User: My target is a DUF1330 domain-containing protein from Flavobacteriaceae: MIYLTVLLYVKKGKEKVFVEYENAVLPILKEHNGVLIHRLRPLEENYIGTSTEEQPYEIHLISFASDQHFKAYLQDSKRASFDALKNESLRLSYIYKGEKL

My starting nanobody is: QVQLVESGGGLVQAGDSLRLSCAASGRTFILQSMAWFRQAPGKEREFVAAINWLFDDTYYADSVRGRFTISKDNAKNTVNLRMNSLKSEDTAIYYCAAGRGFIYDSDPSQSLFDYWGQGTQVTVSS

How does it sit on the target?

Expert: Every structure and outcome here is a computed prediction, with no lab measurement behind it. Numbering is sequential along each chain, not by an antibody scheme.

The binder's CDR3 runs along a target strand, with backbone hydrogen bonds from Phe102 to target Ser93 and from Tyr104 to target Arg91. Tyr104 also rests against target Lys86 and Leu90 through Ser93. In CDR2, Leu54 and Phe55 meet a hydrophobic helical patch, Asp57 forms a salt bridge with target Lys86, and Tyr59 hydrogen-bonds to target Asn87.

User: Leu54 sits against target Phe70 and Leu74, and Tyr59 has that hydrogen bond. Is L54H with Y59R favourable for binding?

Expert: No, the pair is predicted to be unfavourable. Arg59 keeps the bond, but His54 only grazes target Leu74. Lost hydrophobic packing is a plausible cause, though neither edit is isolated.

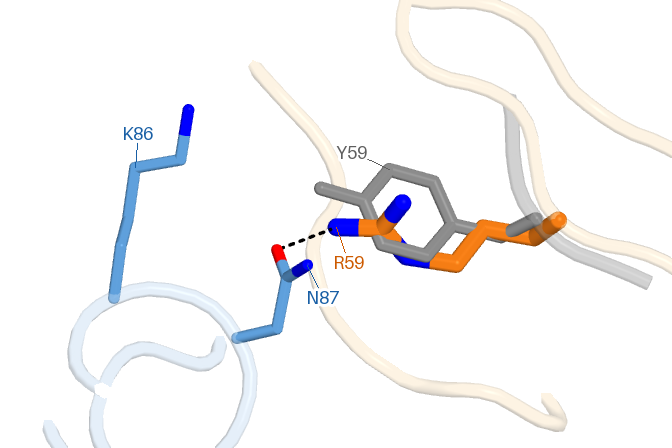
Y59R beside target Lys86 and Asn87, with the old side chain gray, the new one orange and target residues blue. Dashes in these pictures mark polar contacts in a single prediction; only those that persist from model to model count as bonds in the text.

User: Asp105 lies against target Lys11. Would ordering D105S give me a better binder?

Expert: No, a worse one is expected. Ser105 has no lasting target contact, perhaps because it is shorter and lacks a charge to attract lysine.

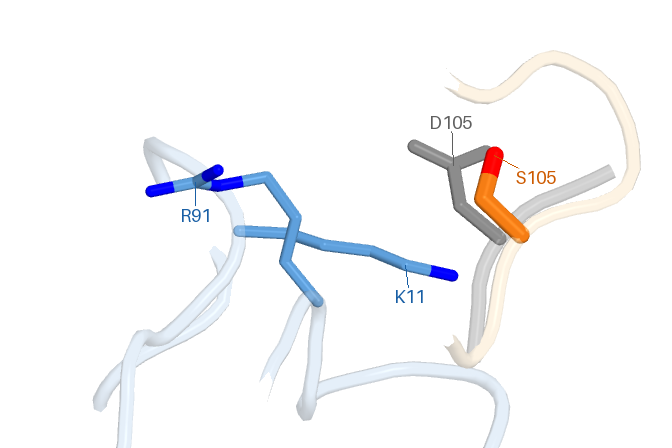
D105S beside target Lys11 and Arg91.

User: Gly99 makes no consistent contact, while Phe102 meets target Ser93 and Ile95. Would G99S with F102L disrupt binding?

Expert: No, predicted binding is greatly enhanced, and this becomes the working design. Ser99 has no consistent contact either, Leu102 keeps the same partners, and binder Asp57 now lies near the like-charged target Asp83. These contacts don't explain the gain, and neither edit can be credited alone.

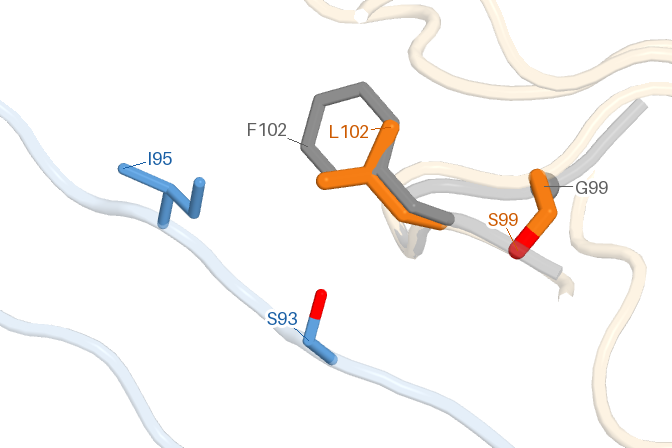
F102L and G99S, with target Ser93 and Ile95.

User: Phe55 now rests on target Leu74 and Arg79. Is F55P an improvement or a regression?

Expert: A large predicted regression. Pro55 keeps target Leu74 but loses Arg79. Proline probably covers less of the surface and may also distort the loop.

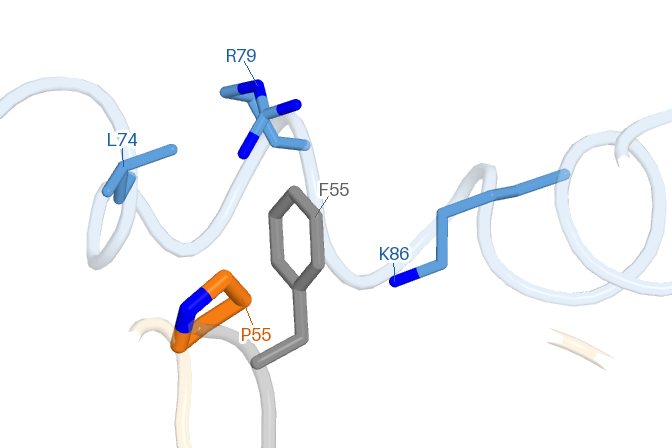
F55P beside target Leu74, Arg79 and Lys86.

User: Tyr59 hydrogen-bonds to target Asn87. Is Y59F a favourable change?

Expert: It is predicted to be neutral, so Tyr59 stays. Phe59 lies against the asparagine without the bond, suggesting that ring packing can stand in for the hydroxyl.

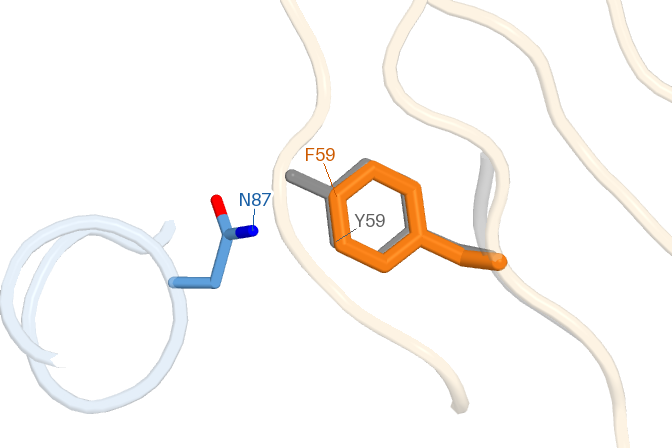
Y59F beside target Asn87.

User: Would Y59K, replacing that same partner of target Asn87, give me a better binder?

Expert: No, the prediction is worse. Lys59 hardly reaches the asparagine. Binder Asp57 loses its salt bridge to target Lys86 and its proximity to Asp83, while binder Asp105 gains a bridge to target Lys11. The CDR2 losses seem to outweigh that gain.

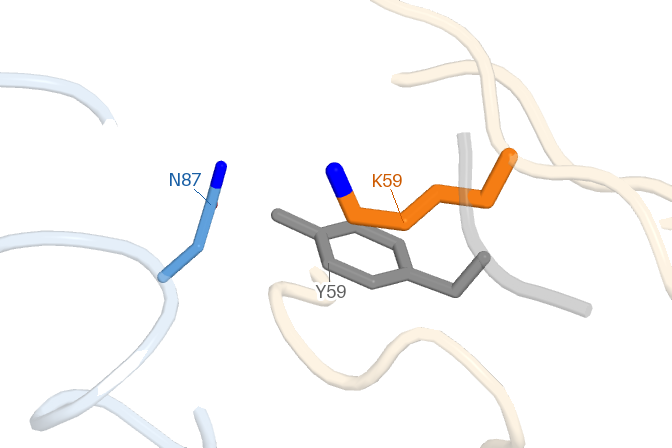
Y59K beside target Asn87.

User: Would L54K, at the leucine touching target Phe70 and Leu74, disrupt binding?

Expert: Yes, predicted binding is severely disrupted. The variant cannot be placed reliably, so its contacts are unknown. A charge is likely costly on this hydrophobic patch.

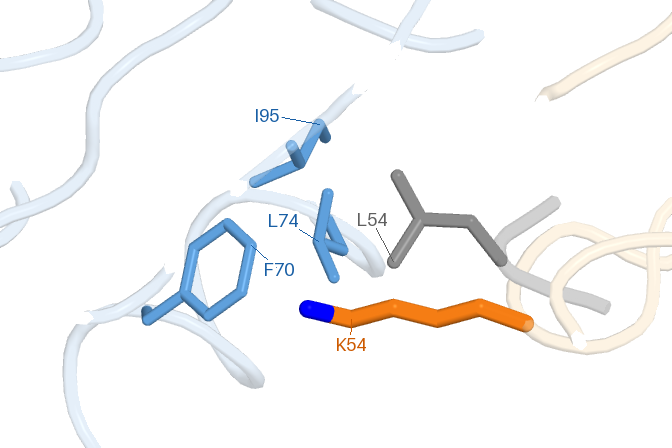
L54K laid onto the earlier design's pose, with target Phe70, Leu74 and Ile95.

User: Leu102 bonds to the backbone of target Ser93 and leans on Ile95. Is L102Y an improvement or a regression?

Expert: A large regression, as modelled. Tyr102 keeps both contacts, and binder Asp57 is no longer near target Asp83, which leaves the drop unexplained. A bulky ring may fit less well beside the strand.

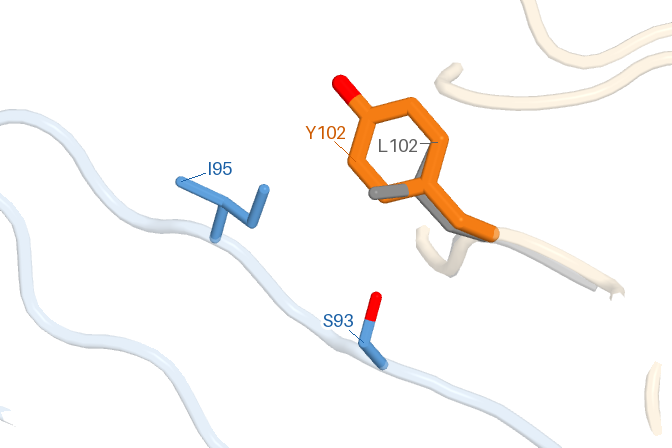
L102Y beside target Ser93 and Ile95.

User: Is L54F favourable where the leucine meets target Phe70 and Leu74?

Expert: No, it is computed to be strongly unfavourable. Phe54 holds target Leu74 but loses Phe70, and binder Asp57 again parts from target Asp83. Shape appears to matter here as well as hydrophobicity.

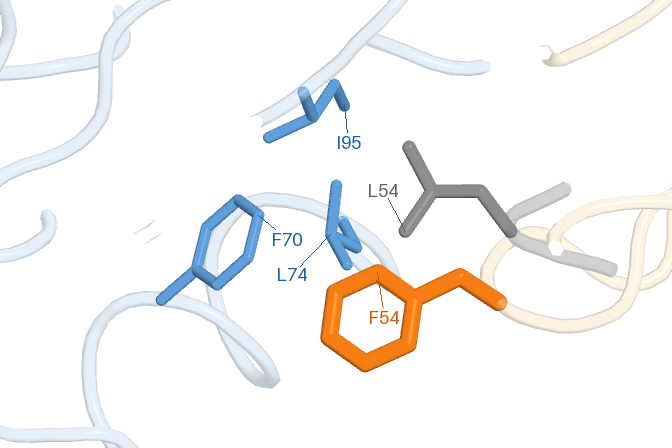
L54F beside target Phe70, Leu74 and Ile95.

User: Leu54 covers that helical patch, and Leu102 contacts target Ser93 and Ile95. Would ordering L54Y with L102T give me a better binder?

Expert: No, a far worse one is predicted. Tyr54 just brushes target Leu74, and Thr102 keeps its backbone bond but loses the packing against target Ile95. Binder Gln32 gains a hydrogen bond to that residue's backbone. Weaker packing at either edited site could be responsible.

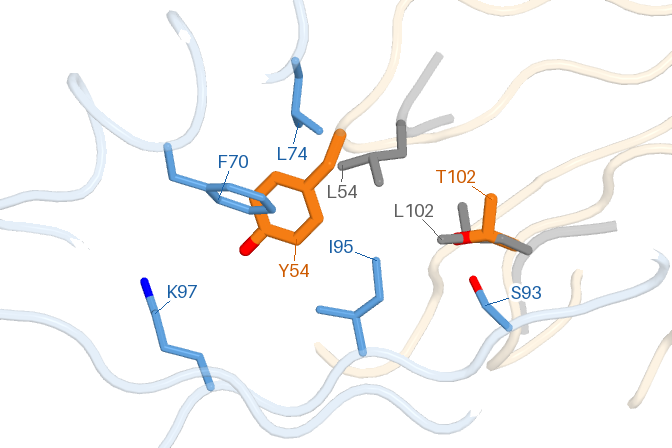
L102T and L54Y, with target Phe70, Leu74, Ser93, Ile95 and Lys97.

User: Arg100 only skims target Tyr94. Would R100K disrupt binding?

Expert: No, predicted binding looks undisturbed, and Arg100 stays. Lys100 makes the same faint contact, so swapping positive side chains probably changes little.

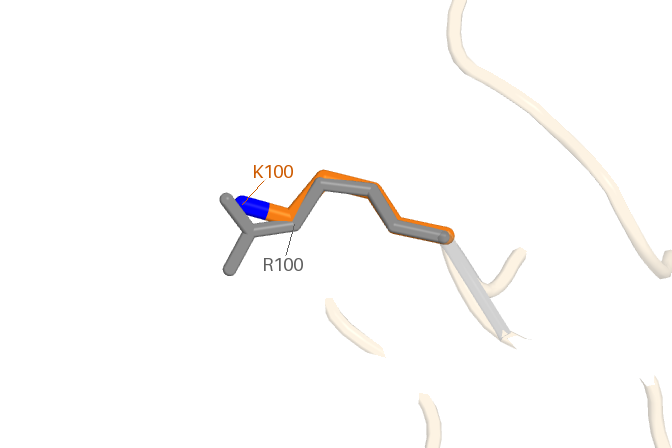
R100K, with no target residue close enough to draw.

User: Ile103 lightly touches target Arg91 and Leu92. Is I103F an improvement or a regression?

Expert: A predicted regression. Phe103 touches both just as lightly, so the contacts offer no explanation.

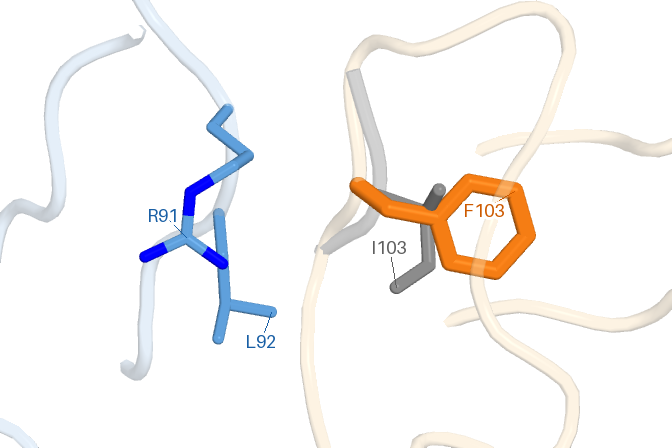
I103F beside target Arg91 and Leu92.

User: In the working design, Asp105 rests against target Arg91. Is D105N favourable?

Expert: No, it is predicted to be very unfavourable. Asn105 lies against target Lys11 instead. Since asparagine is similar in size and serine also fares worse, the negative charge probably matters near these basic residues.

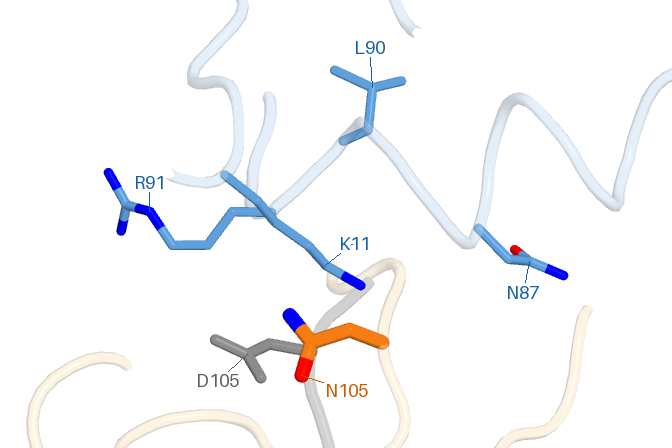
D105N beside target Lys11, Asn87, Leu90 and Arg91.

User: Leu112 makes glancing contact with target Leu92. Would ordering L112D give me a better binder?

Expert: Yes, a better one is predicted, and L112D joins the working design. Asp112 forms a salt bridge with target Arg91, which likely outweighs repulsion from nearby target Glu54.

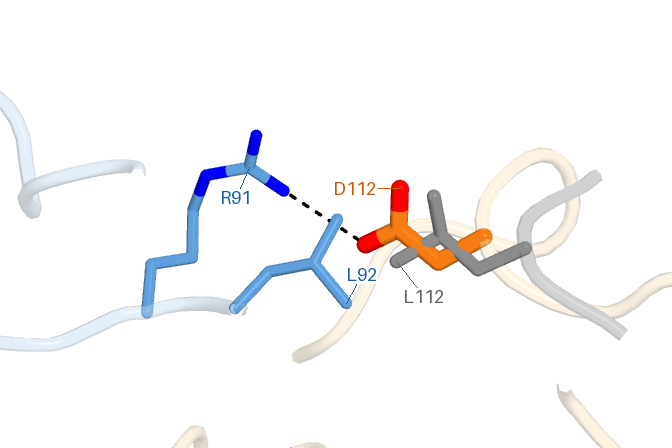
L112D beside target Arg91 and Leu92.

User: Ile103 still grazes target Arg91 and Leu92. Would I103D disrupt binding?

Expert: Yes, modelled binding weakens. Asp103 grazes the same pair without forming a salt bridge, although binder Asp112 gains packing against target Leu92. With phenylalanine also worse, isoleucine may be supporting the loop's shape.

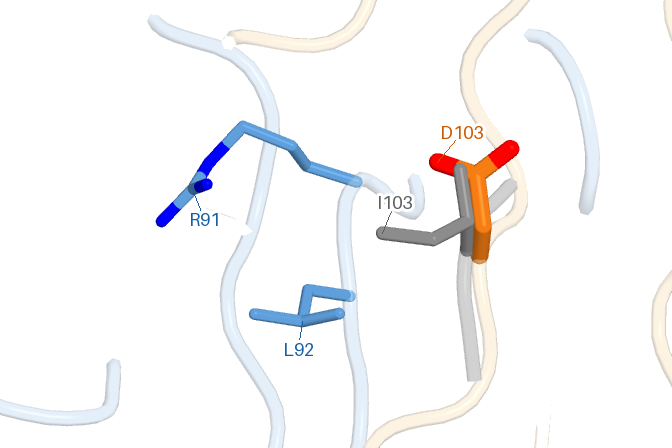
I103D beside target Arg91 and Leu92.

User: Leu54 now sits against target Leu74. Is L54Y alone an improvement or a regression?

Expert: A regression in predicted binding. Tyr54 reaches both target Phe70 and Leu74, so lost contact isn't the explanation. Its rigid ring may be harder to accommodate than leucine.

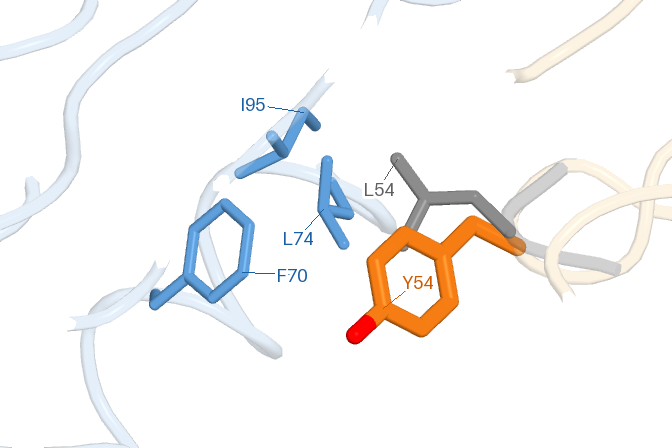
L54Y beside target Phe70, Leu74 and Ile95.

User: Leu102 still pairs with target Ser93 and touches Ile95. Is L102I favourable?

Expert: Yes, it is predicted to be favourable, and the working design takes it. Ile102 retains both contacts, and binder Leu54 now also meets target Ile95. Isoleucine's branching near the backbone suits strand geometry and may tighten this hydrophobic cluster.

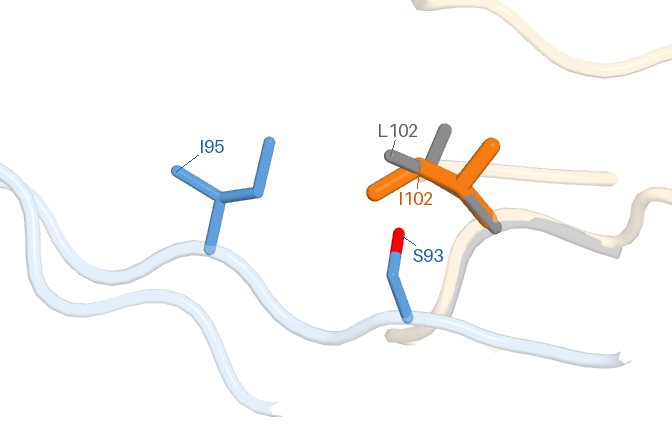
L102I beside target Ser93 and Ile95.

User: Which design is best overall?

Expert: The one carrying G99S, F102I and L112D relative to the start: QVQLVESGGGLVQAGDSLRLSCAASGRTFILQSMAWFRQAPGKEREFVAAINWLFDDTYYADSVRGRFTISKDNAKNTVNLRMNSLKSEDTAIYYCAASRGIIYDSDPSQSDFDYWGQGTQVTVSS

Its predicted binding is far better than the starting design's, and its interface is modelled with confidence.

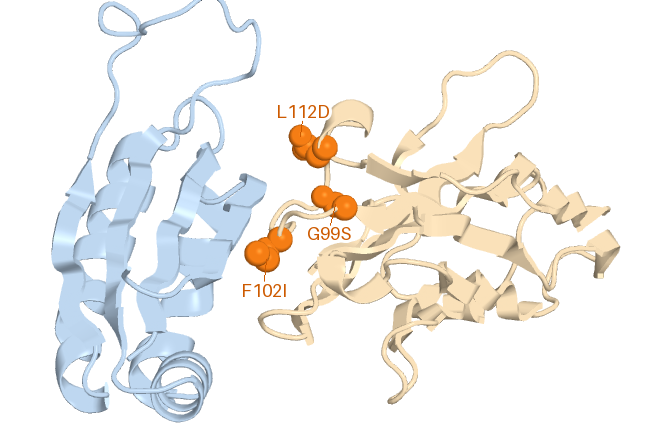
The final complex, with the target pale blue, the binder pale orange and side chains that differ from the start as orange spheres.

User: What does this target want from a binder?

Expert: The predictions favour a CDR3 that pairs with the target strand at Arg91 and Ser93 through binder positions 104 and 102. Isoleucine does best at 102, against target Ile95. Tyr104 makes broad contact, though no variant tests it. Aspartates at 105 and 112 suit the basic surface of target Lys11 and Arg91. Ser99 is carried along, its own contribution unknown.

In CDR2, they favour leucine at 54 and phenylalanine at 55 against target Leu74, with an aromatic ring at 59 beside target Asn87. The unedited Asp57 supplies the salt bridge to target Lys86.

They argue against polar, charged or aromatic replacements at binder position 54, proline at 55, lysine at 59, tyrosine at 102, phenylalanine or aspartate at 103, and removing the charge at 105.